User: The target is a cupin type-2 domain-containing protein from Mizuhopecten yessoensis.

Target sequence: MSISRELKVEKWDEEVDGRLCEQSMERKLKLKGYSFTRYEFPPGMVFPDHSHNWTKKDSIVTGRFQFCMYGQTVTLEPGDMIDVPKKEVHNAAVKGSTPVVFYDATRT

Starting nanobody, numbered sequentially along the chain: QVQLVESGGGLVQAGGSLRLSCAASGFTFPIKPTAWYRQAPGKEREWVAAIRAGNGNTKYADSVKGRFTISRDNAKNTVYLQMNSLKPEDTAVYYCYVYARGSYWGQGTQVTVSA

Modelled complex:
Amino acid sequence: MSISRELKVEKWDEEVDGRLCEQSMERKLKLKGYSFTRYEFPPGMVFPDHSHNWTKKDSIVTGRFQFCMYGQTVTLEPGDMIDVPKKEVHNAAVKGSTPVVFYDATRT
Amino acid sequence: QVQLVESGGGLVQAGGSLRLSCAASGFTFPIKPTAWYRQAPGKEREWVAAIRAGNGNTKYADSVKGRFTISRDNAKNTVYLQMNSLKPEDTAVYYCYVYARGSYWGQGTQVTVSA
Repeated sequence: MSISRELKVEKWDEEVDGRLCEQSMERKLKLKGYSFTRYEFPPGMVFPDHSHNWTKKDSIVTGRFQFCMYGQTVTLEPGDMIDVPKKEVHNAAVKGSTPVVFYDATRT
Repeated sequence: QVQLVESGGGLVQAGGSLRLSCAASGFTFPIKPTAWYRQAPGKEREWVAAIRAGNGNTKYADSVKGRFTISRDNAKNTVYLQMNSLKPEDTAVYYCYVYARGSYWGQGTQVTVSA
């Protein structure tokens, strides 16, 4: 019997977080104590399986970003955030025709 | 400061093979994912294949699975695309792509597959 783990996706709440844009996403990450790097991923980009030795938070501002971990798949929508624990194998892909503005965040 | 230079394109008969190279400078592999895209005339650029720098894991578009192989040589900072069993529909400009702090594209190399 294996123990299932759950993908935990945080949704953007405009009453708390303000209107979604790059500036408000960066402010939210900074207030939560993260340092971050912005990327823009072209449509169709596929990220094969990998892991990393640190826990990070992935979030997007535009586009649709498919994320797979624990044998489960979720497609992030603008404003969504997901925690990616260290050492967990995951993959991802840009879905649709809109580029993804992506934030890769770690605690400082 | 990544600089990407593609080479190896050309004209080939259907069923033939070509090997594309993408020489990268300004970054050390294996820490960056690398991909190949292609763009046929009048069509949008499409993803073809990707490879993770650290573990060598790969993925391919369905249209090329079994025919194309992406690989890397870390000593030469070079990524390759071996294209076998080429078809006229593989005709396109092929672009090397790397993400890092930004998106980096090469200038492209033309592949033309004649019937």

Reply: Every structure and binding outcome here is a computed prediction, not a measurement.

User: What does A100→I in the binder's CDR3 do?

Reply: Predicted binding is sharply reduced. A100 only grazes the target's Y39, and with isoleucine the model finds no reliable pose. The larger, branched side chain may not fit here.

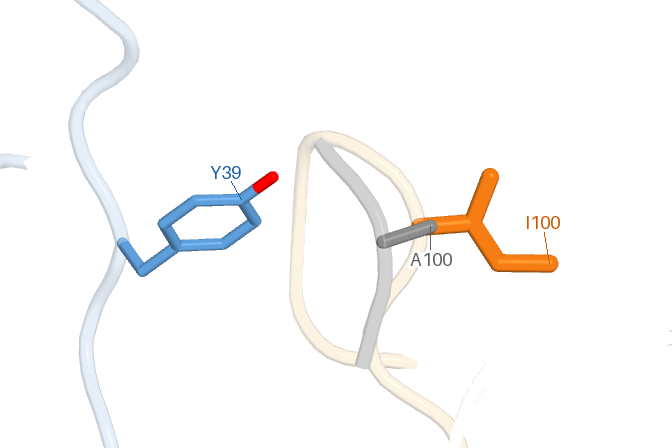
A100→I overlaid on the starting pose near Y39, with the old side chain gray, the new one orange and target residues blue. The close-ups each come from a single predicted structure, whose polar contacts are dashed; the description keeps to bonds found in a majority of the models.

User: And N55→R/A100→Y?

Reply: Predicted affinity is much lower, and the pose becomes uncertain. N55 in CDR2 hydrogen-bonds to the backbone of target D49, while A100 lies at the edge of Y39. Both replacements add bulk, and either could be responsible.

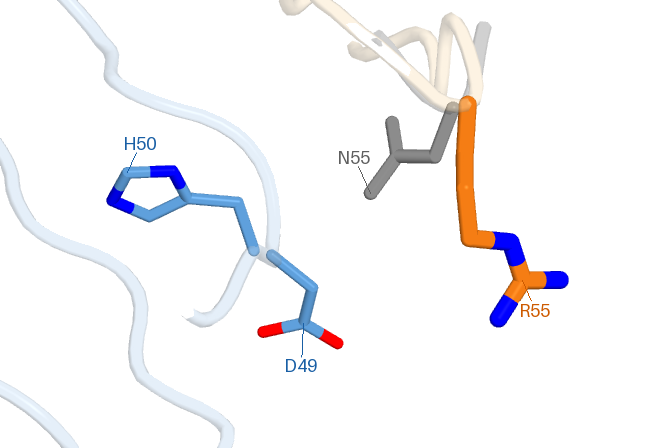
N55→R overlaid on the starting pose beside target D49 and H50.

User: How does N57→R/R101→V compare?

Reply: It is far inferior by the score, with no dependable pose. N57 supplies another CDR2 hydrogen bond to the target's D49 backbone, and R101 in CDR3 brushes R38 and Y39. Losing that bond may matter, but the edits cannot be separated.

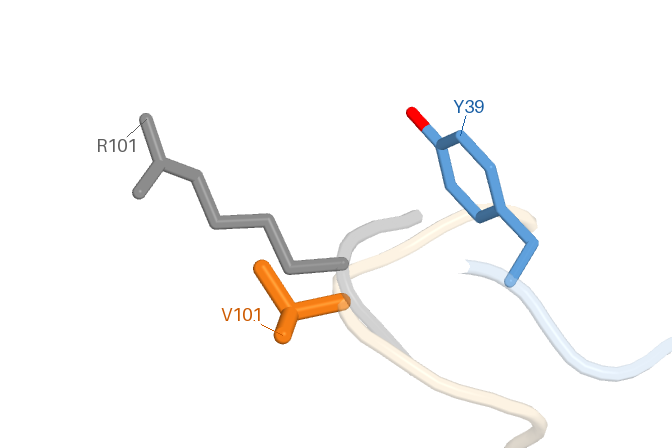
R101→V overlaid on the starting pose near target Y39.

User: What about R52→E/A100→S?

Reply: This pair is predicted to weaken binding greatly. R52 in CDR2 rests against target F47, P48 and H50 and hydrogen-bonds to the P48 backbone, whereas A100 makes little contact. The mutant has no convincing pose, possibly because glutamate brings negative charge near the target's D49.

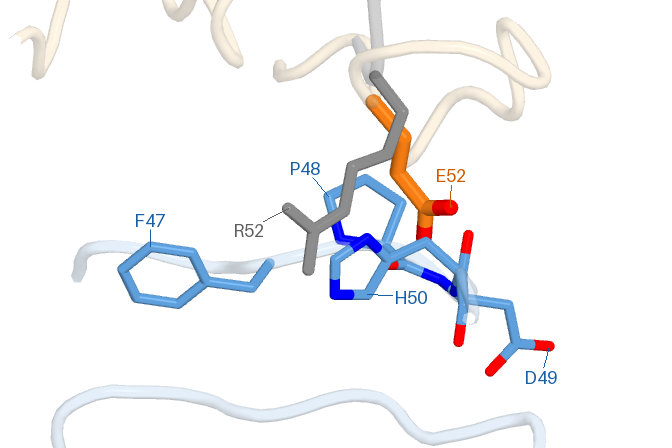
R52→E overlaid on the starting pose beside target F47, P48, D49 and H50.

User: What happens with T58→V in CDR2?

Reply: Predicted affinity decreases steeply. T58 hardly reaches the target's P48, and valine merely swaps a hydroxyl for a methyl, yet no trustworthy pose emerges. The contacts do not explain this.

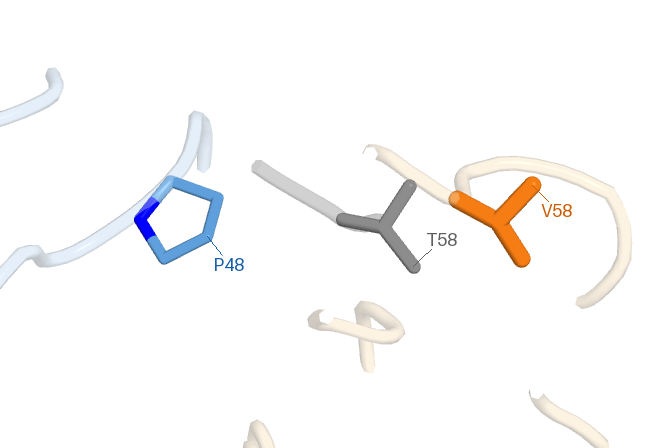
T58→V near target P48.

User: And Y99→I/A100→S in CDR3?

Reply: Predicted binding is improved, making this mutant the template for further edits. I99 lies against the same target rings as tyrosine does: Y39, F41 and F47. S100 still only skims Y39, and framework W47 gains contact with target M45. A smaller aliphatic residue may sit better among those rings, though neither edit is isolated.

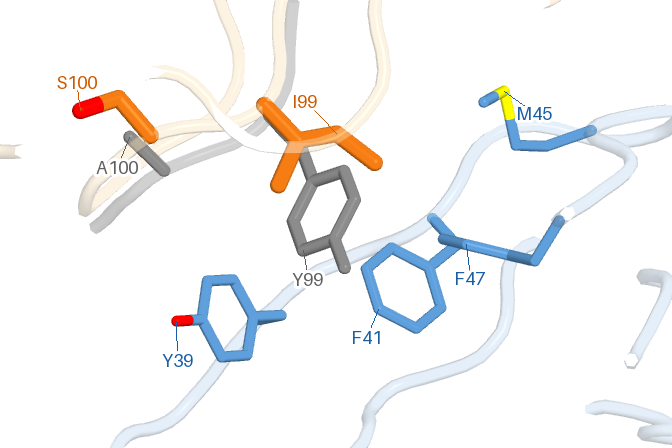
Y99→I/A100→S with target Y39, F41, M45 and F47.

User: On that template, what does R52→M/I99→L do?

Reply: Predicted affinity increases, and both edits are carried forward. M52 keeps arginine's packing on target F47, P48 and H50 without the backbone hydrogen bond, suggesting that a long nonpolar chain is enough. L99 retains Y39, F41 and F47. The binder's P33 picks up target M45 as W47 loses it. Either edit could account for the gain.

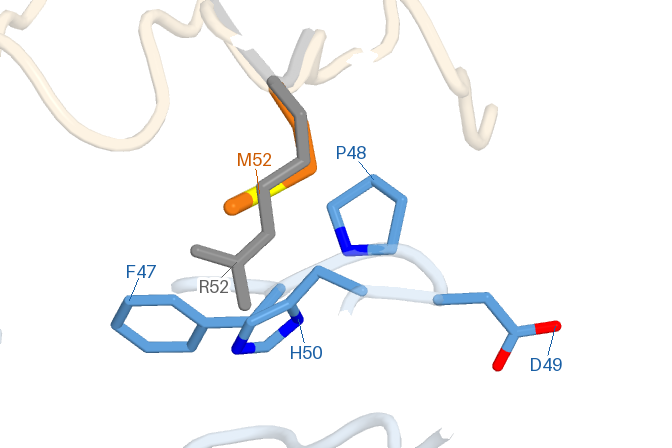
R52→M beside target F47, P48, D49 and H50.

User: How about K32→N in CDR1?

Reply: The mutant is far inferior to the template by the score. K32 lies against target Y39, but N32 holds no lasting contact, and the binder's A35 also loses M45. Lysine's long hydrocarbon stem probably covers the ring in a way that short, polar asparagine cannot.

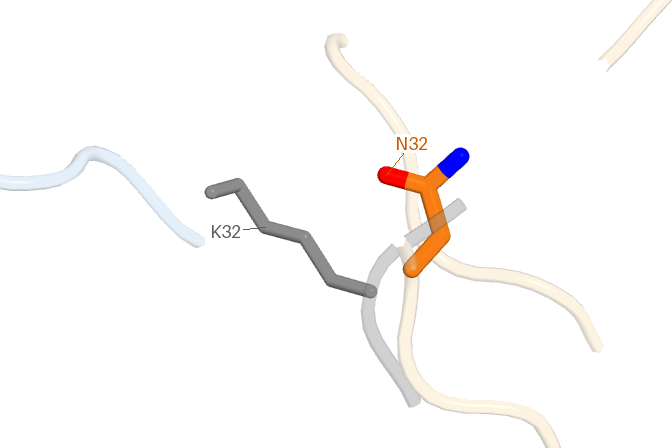
K32→N with the template overlaid on the new pose and no target residue near enough to draw.

User: What comes of N57→D/L99→I?

Reply: Predicted binding is greatly reduced. The template's N57 bonds to the target's D49 backbone and L99 meets the aromatic cluster, but the mutant cannot be placed reliably. Since an earlier template accommodates I99, aspartate is the likelier cause: it lacks asparagine's hydrogen-bond donor and may repel D49.

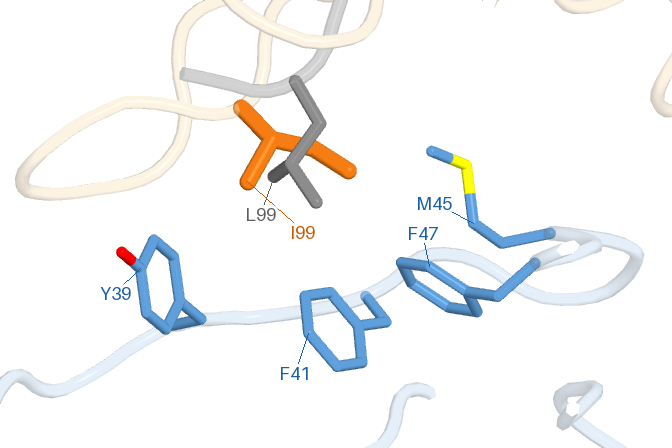
L99→I among target Y39, F41, M45 and F47.

User: And N55→K/L99→F?

Reply: Predicted affinity is far lower. K55 gives up the hydrogen bond to target D49 and finds no stable partner, despite their opposite charges. F99 adds M45 to leucine's contacts, and the binder's Y97 gains a bond to the E40 backbone, but P33 loses both M45 and F47. The new contacts apparently fail to offset the losses.

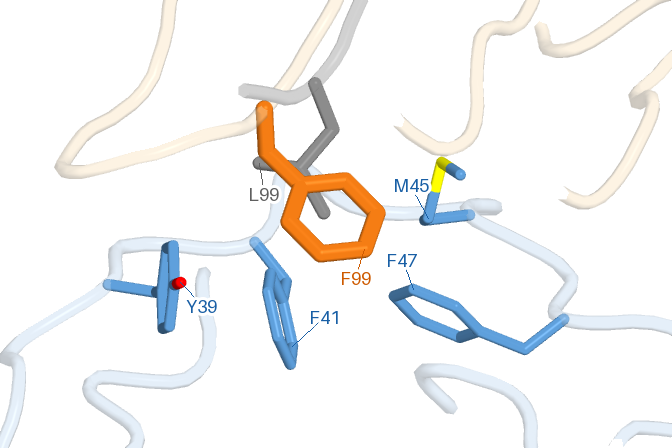
L99→F among target Y39, F41, M45 and F47.

User: What does L99→W/R101→V give?

Reply: A large decrease in predicted affinity. W99 reaches target M45 as well as the three rings, while the binder's P33 again loses M45. R101 leans on target T37 in this template, whereas V101 only brushes R38 and Y39. Crowding by tryptophan and the lost arginine contact are both plausible causes.

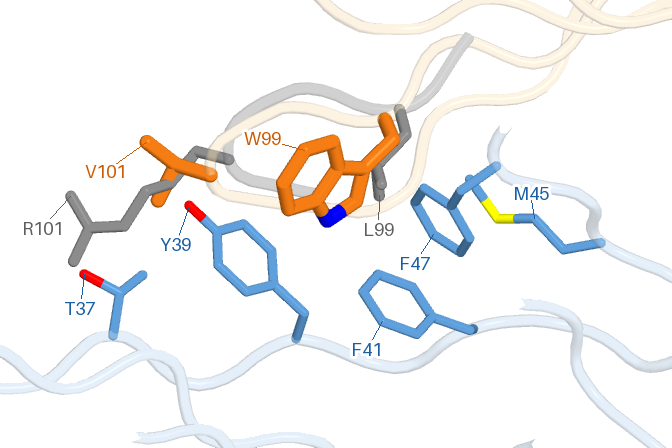
L99→W/R101→V with target T37, Y39, F41, M45 and F47.

User: How does A35→E/N57→D fare?

Reply: It is predicted to weaken binding severely, leaving no credible pose. A35 in CDR1 sits against target M45, a hydrophobic spot likely to disfavor a larger, charged residue. N57→D also removes the amide that bonds to D49's backbone, so the blame may be shared.

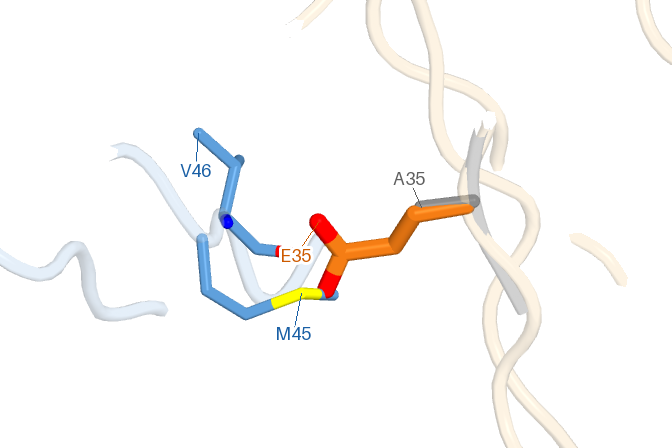
A35→E overlaid on the template's pose beside target M45 and V46.

User: What about L99→F alone?

Reply: Predicted binding is strongly reduced. F99 keeps target Y39 and F41 but loses F47, and the binder's P33 comes away from M45. With the edit isolated, the inference is firmer: a rigid ring seems to fit this aromatic patch less well than leucine.

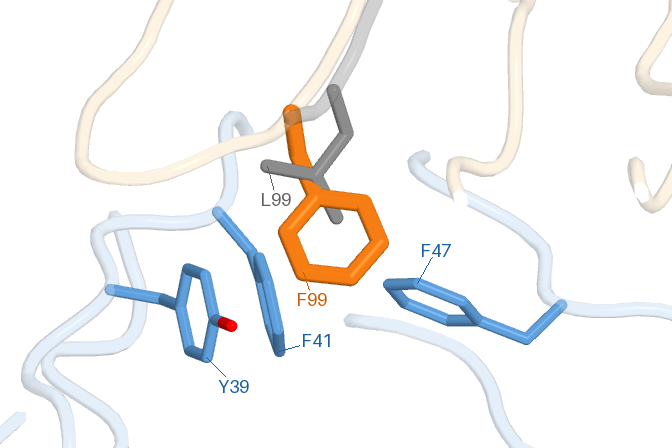
L99→F with target Y39, F41 and F47.

User: And N57→R/Y97→F?

Reply: Predicted affinity is lower. R57 trades the hydrogen bond to the target's D49 backbone for glancing contact with P48 and D49. In CDR3, F97 covers target P42 and M45 just as tyrosine does. That points toward the edit at 57, although the missing hydroxyl could contribute.

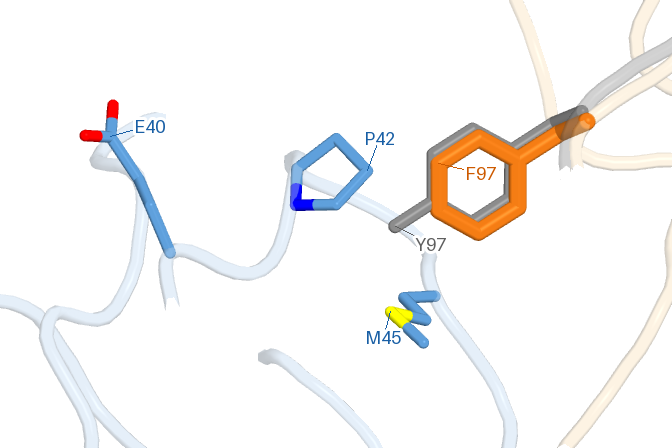
Y97→F near target E40, P42 and M45.

User: What does P33→L in CDR1 do?

Reply: This mutant is superior by the score and becomes the template. Like proline, L33 rests on target M45 and F47. Around M45 the packing shifts, with the binder's L99 gaining contact and A35 and Y37 losing theirs. Leucine's longer reach may fill this hydrophobic surface more snugly.

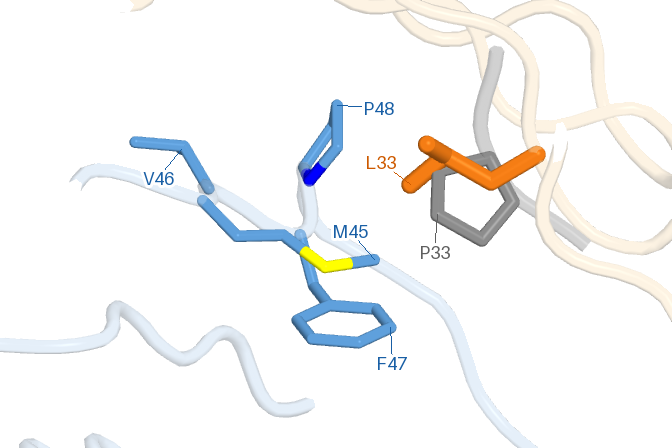
P33→L beside target M45, V46, F47 and P48.

User: How about N55→L/N57→D?

Reply: Predicted affinity decreases. Both hydrogen bonds to the target's D49 backbone disappear: L55 has no consistent contact, and D57 simply rests against D49. Neither side chain can normally donate a hydrogen bond, which may explain the drop.

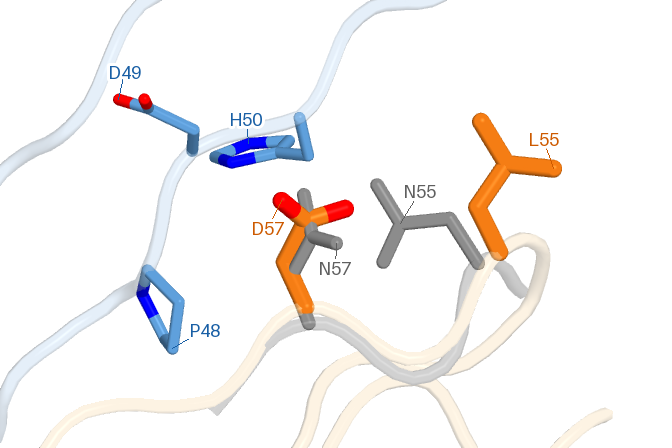
N55→L/N57→D near target P48, D49 and H50.

User: And R101→K?

Reply: Predicted binding is essentially unchanged, and the template keeps R101. In this pose, both residues only skim target R38 and Y39. Exchanging one long, positive side chain for another seems to matter little at the rim.

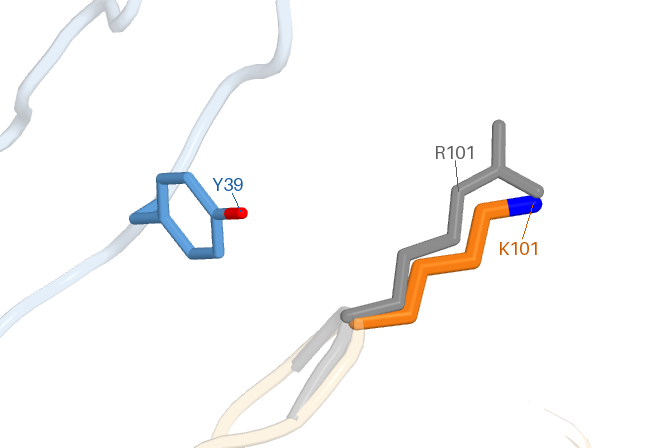
R101→K near target Y39.

User: What happens with M52→E?

Reply: Predicted affinity is much lower. M52 now lies against target P48 and H50, and glutamate leaves the pose unresolved. Arginine and methionine both serve here, while both glutamate mutants fare badly, suggesting that negative charge near the target's D49 is the problem.

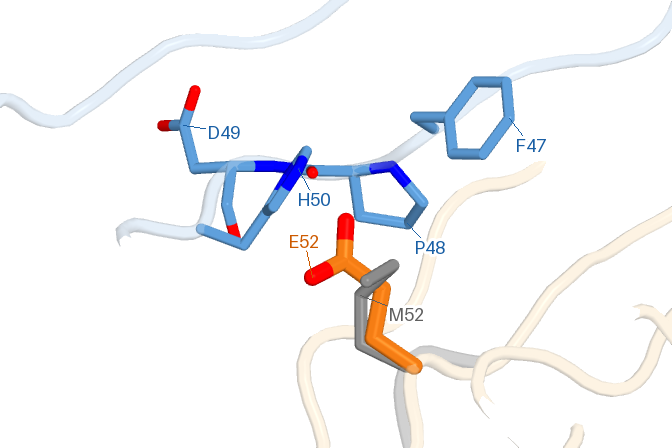
M52→E overlaid on the template's pose beside target F47, P48, D49 and H50.

User: Which design is best overall?

Reply: The template carrying P33→L/R52→M/Y99→L/A100→S. Its predicted binding is greatly improved over the start, and its interface is modelled with confidence.

Best sequence: QVQLVESGGGLVQAGGSLRLSCAASGFTFPIKLTAWYRQAPGKEREWVAAIMAGNGNTKYADSVKGRFTISRDNAKNTVYLQMNSLKPEDTAVYYCYVLSRGSYWGQGTQVTVSA

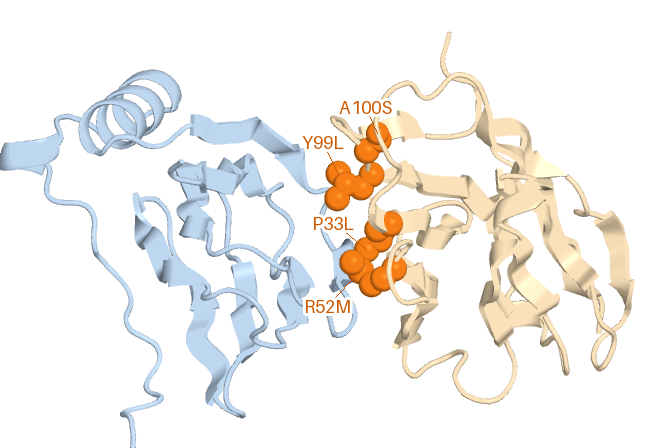
The whole final complex, with the target pale blue, the binder pale orange and side chains that differ from the start as orange spheres.

User: What does this target want from a binder?

Reply: The predictions favor medium-sized aliphatic side chains on the target's strand residues Y39, F41, M45 and F47. Binder L33 and L99 cover this patch, with K32 alongside Y39. On the target's loop, they favor a long, nonacidic residue such as M52 against P48 and H50, and asparagines at 55 and 57 bonding to the D49 backbone, though neither asparagine is edited alone.

The binder's remaining contacts are largely untested. Y37 bonds to the backbone of target P43 and M45, and S103 to that of E40. Y97 and W105 cover P42, W47 meets G44 and V46, and A50 and K59 meet P48.

The predictions argue against aromatic rings at binder position 99, anything bulky at 100, asparagine at 32, valine at 58, and acidic residues at 52 and probably 57. Mutants with a positive charge at 55 or 57 also lose ground, so near the target's D49, backbone hydrogen bonding appears more useful than charge pairing.